# Fitting a minibinder to glycine cleavage system H protein

The surface this binder covers combines hydrophobic side chains and a glutamate on the target's strands, neighbouring loops, and an arginine-rich stretch near the N-terminus. The target is glycine cleavage system H protein from a Gemmatimonadales bacterium, and the binder has 76 residues and two helices.

Target sequence: MAAISRNWSSPRGRCGAHCSPALDLDRDSAYPPTRHHTTEPALSNVPDDLVYTKEHEYVARTNDPAVVRIGITDYAQGELGDVVFVNLPKAGDKVEGHQSFGTIEAVKAVSELYAPLAGEVVEANSALETDPAVVNRDPYGAGWMIDLRIGNQAELEALLAPSAYRAHIGE

Starting binder: SPSPAERRRRQREKRRIIRRLRRKYQRFYRRFERLMRKLYPGPGDDEKFEEAMEKMDDLMDRSFEEEALEEFAAIP

A model of the two together, with the target as the first chain:
């Protein structure tokens, strides 16, 4: 999932007297010191048996070693707020690693969803068409997004372990 | 509990609400930004411009969420 952007400020340039292309490095409100989260007792759930990306996708193994399940983390769903729409690829679609595989629209943000690994989509969760809020309620279970057939399972070892992901989100 | 058709109808309406509110807030944000550029036009005004934009971002964030949840609750 891309960096979470606000609903209105995606094209915002920061400009004093003179607009500059370099202003886009500016103070987006997604920075951790915002009042959205505290570091005390409001920790998100980070299962110990998954691996993660810095873009807040998780990767779960399945009973088929060539197929992994992908969704967004508990942290990410909290940052997005109530999910109202998810656009997912179809079975048979191919994705490249770090390529967007879909989009998610929520009350607090709109974001791209990024593939952790290259592969072919085996299945997308059709329940999200009628009940996208299940991403909020059960991100690691019923709120899954795609199953992906991967060609190189060793690439999973490059993804973030749970403790590294907790450190990444400041928990 | 609501039927599958009712859930689909409510989800379509929620998406319409969010998209309409997003356009409304984007228009307001762009107008506000133009005004702040007029108020803080010099190189020495950049910190004041950025502070104003950050404060408006924070206010609009809460306002957008509150307005969206109110409209969601009003869906028949």
């Amino acid at each position: 999932m891309a960096a979470i952007s606000r609903n209105w400020s995606s094209p915002r340039g920061r400009c004093g007297a003179h607009c500059s292309p370099a202003l886009d490095l500016d103070r987006d409100s997604a920075y951790p010191p915002t009042r959205h989260h505290t570091t005390e007792p409001a920790l998100s759930n980070v299962p110990d048996d998954l691996v993660y990306t810095k873009e807040h996708e998780y990767v779960a193994r399945t009973n088929d070693p060539a197929v992994v399940r992908i969704g967004i983390t508990d942290y990410a769903q909290g940052e997005l707020g109530d999910v109202v729409f998810v656009n997912l690829p179809k079975a048979g679609d191919k994705v490249e690693g770090h390529q967007s595989f879909g989009t998610i629209e929520a009350v607090k943000a709109v974001s791209e969803l990024y593939a952790p690994l290259a592969g072919e989509v085996v299945e997308a969760n059709s329940a999200l068409e009628t009940d996208p809020a299940v991403v909020n309620r059960d991100p690691y279970g019923a709120g899954w997004m795609i199953d992906l057939r991967i060609g190189n399972q060793a690439e999973l070892e490059a993804l973030l372990a749970p403790s590294a992901y907790r450190a990444h989100i400041g928990e | 509990s609501p039927s599958p058709a009712e859930r689909r109808r409510r989800q379509r309406e929620k998406r319409r609400i969010i998209r309409r509110l997003r356009r409304k807030y984007q228009r307001f944000y762009r107008r506000f930004e133009r005004l702040m550029r007029k108020l803080y036009p010099g190189p020495g005004d950049d910190e004041k411009f950025e502070e104003a934009m950050e404060k408006m971002d924070d206010l609009m964030d809460r306002s957008f969420e509150e307005e969206a949840l109110e409209e969601f609750a009003a869906i028949p």

All structures and binding outcomes here are computed, not measured. Each mutant is built on and compared with the reference, the best design so far, initially the starting binder. Substitutions always belong to the binder.

## 1. R8W+R22L

Problem: On binder helix 1, Arg8 rests against target Thr130 and Arg22 against target Asn7. How would you characterise the binding outcome of R8W+R22L?

Solution: Impaired binding is predicted. No reliable pose emerges, so neither hydrophobic replacement can be singled out.

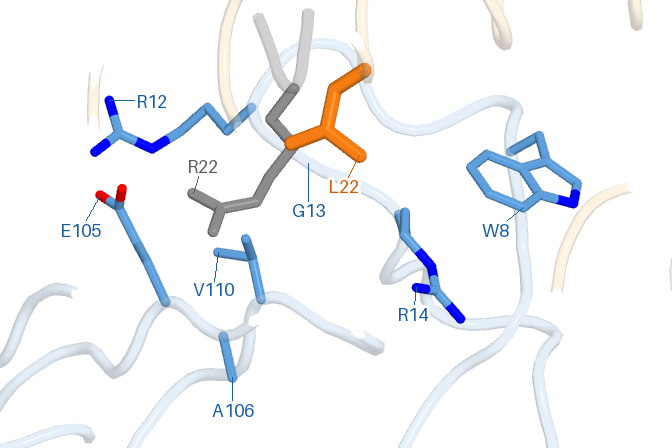
R22L near target Trp8, Glu105 and Ala106, with the old side chain gray, the new one orange and target residues blue. Each close-up shows one of several predicted models, with close polar atoms joined by dashes; the description keeps to bonds found in a majority of the models.

## 2. F49R

Problem: Binder Phe49, on helix 2, has no consistent target contact. Is F49R an upgrade or a downgrade?

Solution: Neither; it is a predicted sideways move, and the reference stays. Arg49 also finds no partner, and a shifted pose trades contacts along the target's N-terminal stretch, apparently evenly.

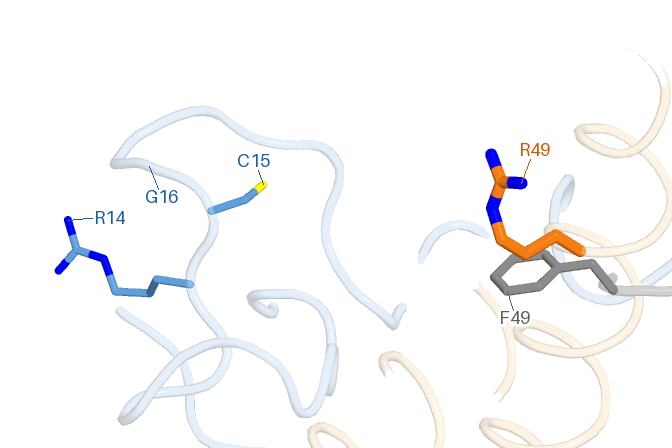
F49R with target Arg14, Cys15 and Gly16.

## 3. E54D+F64D

Problem: On binder helix 2, Glu54 lacks a steady partner, while Phe64 lies against target Asn7 and Trp8. Does E54D+F64D bind less well than the reference?

Solution: Yes, less well in the prediction. The binder cannot be confidently placed. Putting a charge at an aromatic contact is a plausible cause, though F64D is not tested alone.

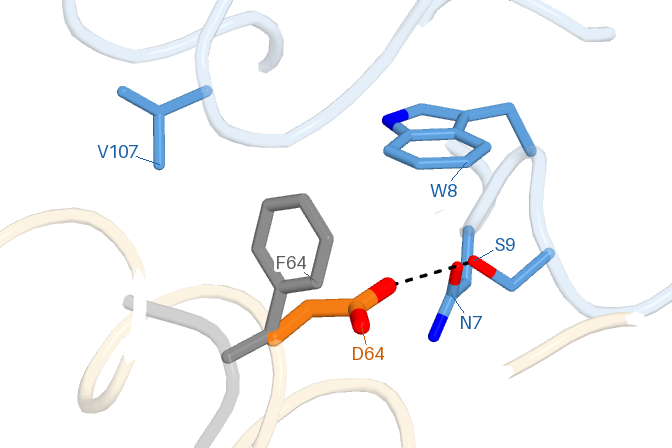
F64D with target Asn7, Trp8 and Val107.

## 4. I18V+Y25H+F64L

Problem: On binder helix 1, Ile18 touches target Val84 and Val107, and Tyr25 touches target Trp8. Binder Phe64 meets target Asn7 and Trp8. What is the binding outcome of I18V+Y25H+F64L?

Solution: Predicted binding improves greatly, and this becomes the reference. Val18 keeps both valines, His25 has no steady contact, and Leu64 meets target Val107. The binder shifts, giving up contacts with target Asn7 and Trp8 and gaining others at target Val84, Lys108 and Ala109. Smaller side chains may allow better seating, but the substitutions share the credit.

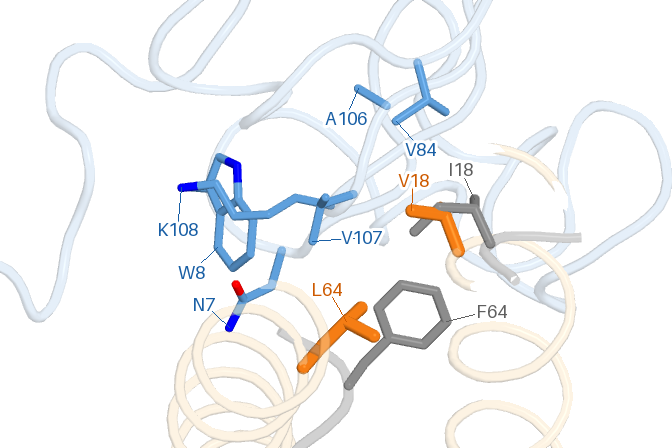
I18V and F64L with target Trp8, Val84 and Val107.

## 5. R15N+E54R+L64I

Problem: Binder Arg15, on helix 1, lies against target Phe85 and forms a salt bridge with target Glu105. Binder Glu54 is unpartnered, and Leu64 touches target Val107. Is R15N+E54R+L64I an upgrade or a downgrade?

Solution: A large predicted downgrade, without a dependable pose. Short, neutral asparagine cannot form the salt bridge, making R15N the likeliest culprit, though unproven.

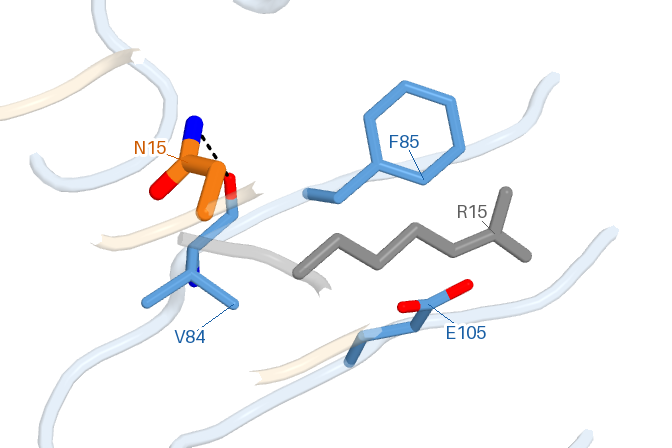
R15N with target Val84, Phe85 and Glu105.

## 6. R22F

Problem: Binder Arg22 now hydrogen-bonds to the backbone of target Val107 and Lys108 and touches target Ala109. Does R22F bind less well than the reference?

Solution: Yes, far less well, as modelled. Phe22 contacts the target from Val107 through Val110, but its ring cannot replace the hydrogen bonds, and binder Gln11 loses its bond to target Val84. Added packing apparently cannot compensate.

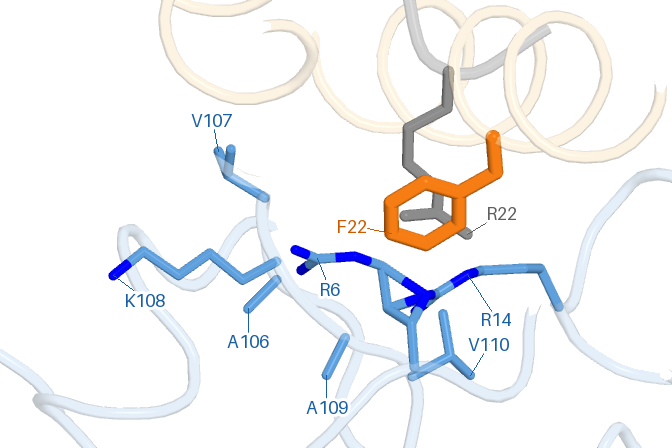
R22F with target Val107, Lys108, Ala109 and Val110.

## 7. R30L+E33I

Problem: Binder Arg30 and Glu33, on helix 1, make no lasting target contact. How does R30L+E33I affect binding?

Solution: Predicted binding is impaired. Both new side chains graze target Ser10, and Ile33 also brushes target Arg12. The shifted binder gains further contacts at target Arg12 and Gly13, so contacts do not explain the decline.

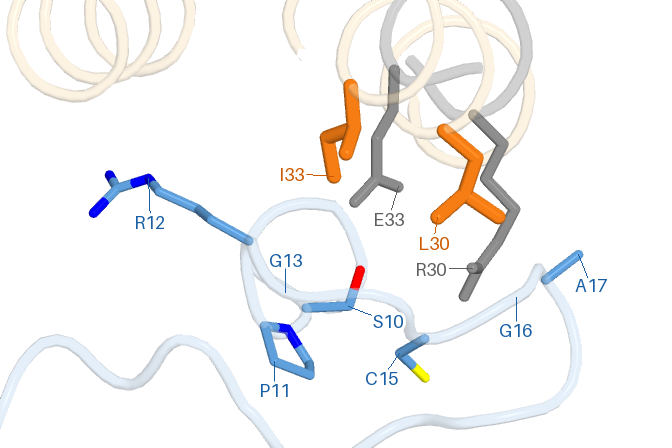
R30L and E33I with target Ser10, Pro11 and Arg12.

## 8. R19D

Problem: Binder Arg19, on helix 1, forms a salt bridge with target Glu105. Is R19D an upgrade or a downgrade?

Solution: A large computed downgrade, with no trustworthy pose. Aspartate removes the bridge and probably repels the glutamate. This lone substitution points directly to the importance of Arg19.

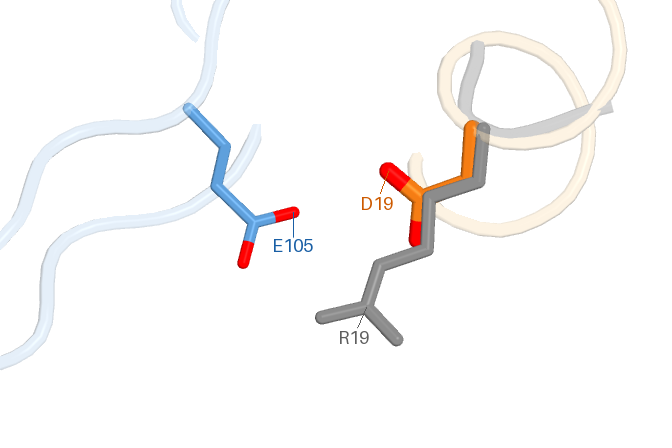
R19D, laid onto the earlier design's pose, with target Glu105.

## 9. R22H

Problem: Binder Arg22 still bonds to the backbone of target Val107 and Lys108 and touches target Ala109. Does R22H bind less well than the reference?

Solution: No, it is predicted to bind better and becomes the reference. His22 hydrogen-bonds to the backbone of target Ala106 and Val107 while nestling against target Val107 and Ala109. Binder Asp61 gains a salt bridge with target Arg6. Unlike phenylalanine, histidine combines ring packing with hydrogen bonding, which likely suits this exposed backbone.

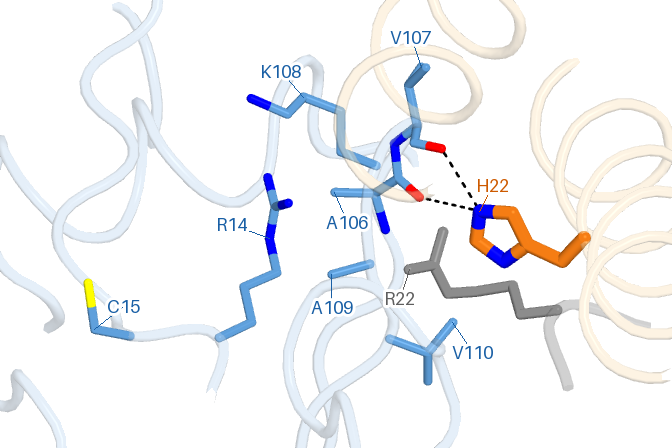
R22H with target Ala106, Val107 and Ala109.

## 10. R30N

Problem: Binder Arg30 has no regular target partner. How would you characterise the binding outcome of R30N?

Solution: Predicted binding is essentially unchanged, so the reference stands. The pose shifts, but Asn30 is equally unengaged, which probably explains the indifference.

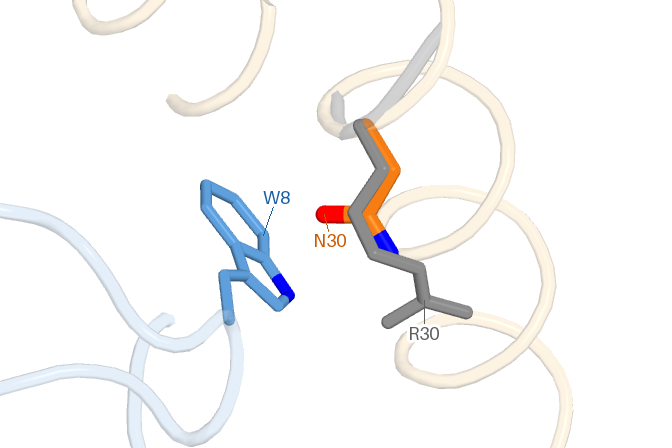
R30N with target Trp8, the old binder laid onto the new pose.

## 11. R15W+D57T+M60Y

Problem: Binder Arg15 lies across target Val84, Phe85 and Glu105, pairing with the glutamate's charge. On binder helix 2, Asp57 and Met60 skim target Arg6. Is R15W+D57T+M60Y an upgrade or a downgrade?

Solution: A steep downgrade is predicted, and placement becomes uncertain. Tryptophan offers bulk but no charge, again implicating the loss of Arg15, although the other substitutions may contribute.

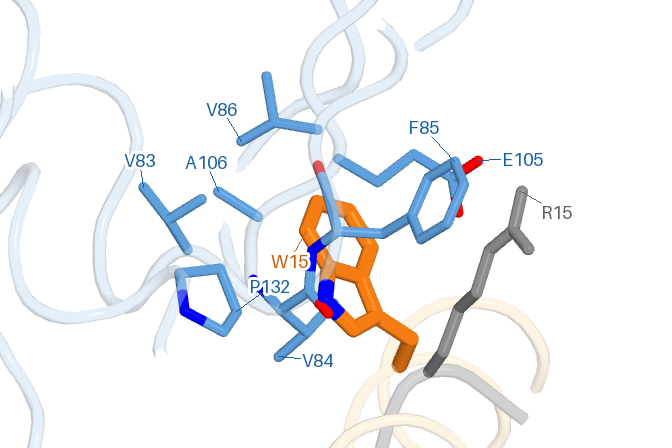
R15W, laid onto the earlier design's pose, with target Val84, Phe85 and Glu105.

## 12. Q11N+L69F

Problem: Binder Gln11, on helix 1, hydrogen-bonds to the backbone of target Val84 and touches target Pro132. Binder Leu69, on helix 2, is unpartnered. Does Q11N+L69F bind less well than the reference?

Solution: No, its computed binding is better, making it the reference. Asn11 keeps the proline contact and bonds instead to the backbone of target Thr130. The shorter amide may fit that loop better, though Phe69, without steady target contact, could help indirectly.

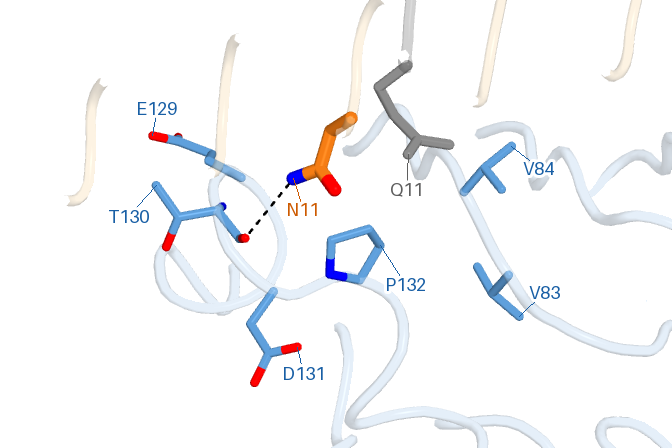
Q11N with target Val84, Thr130 and Pro132.

## 13. H22R+L59V

Problem: Binder His22 bonds to the backbone of target Ala106 and Val107 and touches target Ala109. Binder Leu59, on helix 2, grazes target Leu25. What does H22R+L59V do to binding?

Solution: It impairs predicted binding. Arg22 leans on target Val110 without recovering its earlier hydrogen bonds, and Val59 loses touch. This fits a preference for histidine, although L59V clouds the comparison.

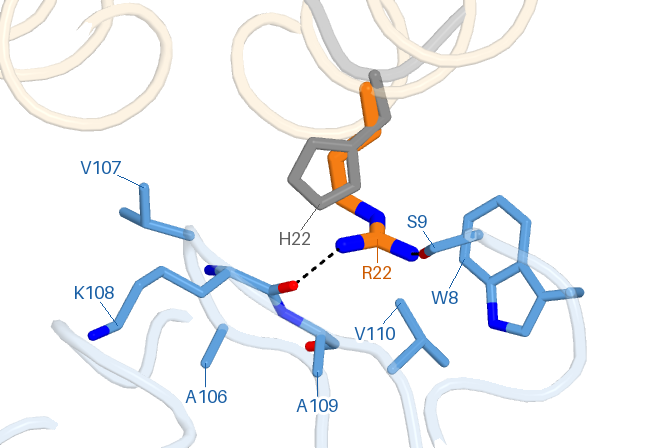
H22R with target Ala106, Val107 and Val110, the old binder laid onto the new pose.

## 14. V18Y+H22F+F49D

Problem: Binder Val18 sits against target Val84 and Val107, binder His22 bonds to the adjacent target backbone, and binder Phe49 brushes target Arg12. Is V18Y+H22F+F49D an upgrade or a downgrade?

Solution: A large modelled downgrade, leaving no convincing pose. Tyrosine may crowd the valines, and Phe22 has already fared poorly, but the effects cannot be separated.

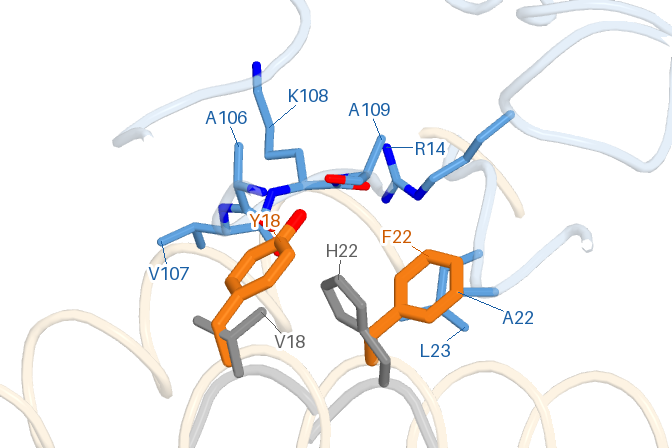
H22F and V18Y, laid onto the earlier design's pose, with target Ala106, Val107 and Ala109.

## 15. Y29W+K55R+D58E

Problem: Binder Tyr29, on helix 1, lightly contacts target Arg12. Lys55 and Asp58, on binder helix 2, lack steady partners. Does Y29W+K55R+D58E bind less well than the reference?

Solution: No, about as well by prediction, and the reference is kept. In a different pose, Trp29 meets target Arg6 and Trp8 without evident benefit. The other two substitutions conserve charge and remain unengaged.

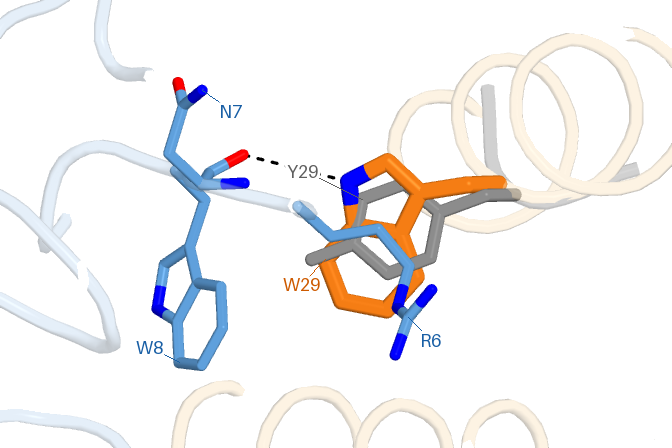
Y29W with target Arg6, Asn7 and Trp8, the old binder laid onto the new pose.

## 16. K55D+L64W

Problem: Binder Lys55 is unpartnered, and Leu64 now only skims target Val107 and Lys108. What is the binding outcome of K55D+L64W?

Solution: Predicted binding is severely impaired. Trp64 presses against both residues, but binder His22 loses its bond to target Val107, and binder Asp61 leaves target Lys108. The bulky ring may displace its neighbours, though the charge reversal at the still unpartnered position 55 could also matter.

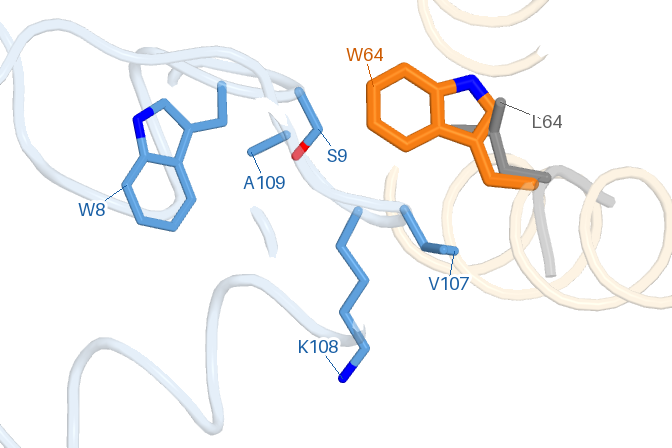
L64W with target Val107 and Lys108, the old binder laid onto the new pose.

## What the target wants

The best design is mutant 12, carrying Q11N+I18V+R22H+Y25H+F64L+L69F. It is predicted to bind far better than the start, with a confidently modelled interface.

Final binder: SPSPAERRRRNREKRRIVRRLHRKHQRFYRRFERLMRKLYPGPGDDEKFEEAMEKMDDLMDRSLEEEAFEEFAAIP

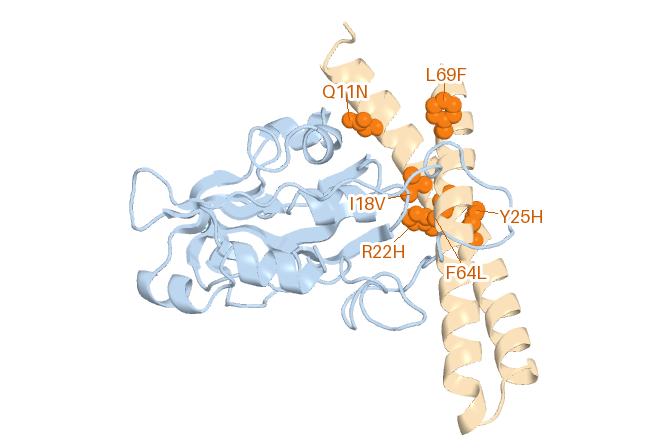
The final complex, with the target pale blue, the binder pale orange and side chains that differ from the start as orange spheres.

On binder helix 1, the predictions favor arginines at 15 and 19 facing target Glu105, and a compact hydrophobic residue at 18 against target Val84 and Val107. They also favor side chains that hydrogen-bond to the target backbone: histidine at 22 and, less certainly, asparagine at 11. The evidence is cleanest at 19 and 22, which were changed alone.

On binder helix 2, they favor a moderate hydrophobic residue such as leucine at 64. Binder Ala68 and Phe72 help cover the target's valines, while acidic residues at binder positions 33 (helix 1), 50, 61 and 65 pair with target Arg12, Arg14 and Lys108.

The predictions argue against removing either positive charge beside target Glu105, placing a purely hydrophobic residue at 22 and, more tentatively, putting large aromatics at 18 or 64. Extra packing brings no predicted gain here when it costs hydrogen bonds to the target backbone.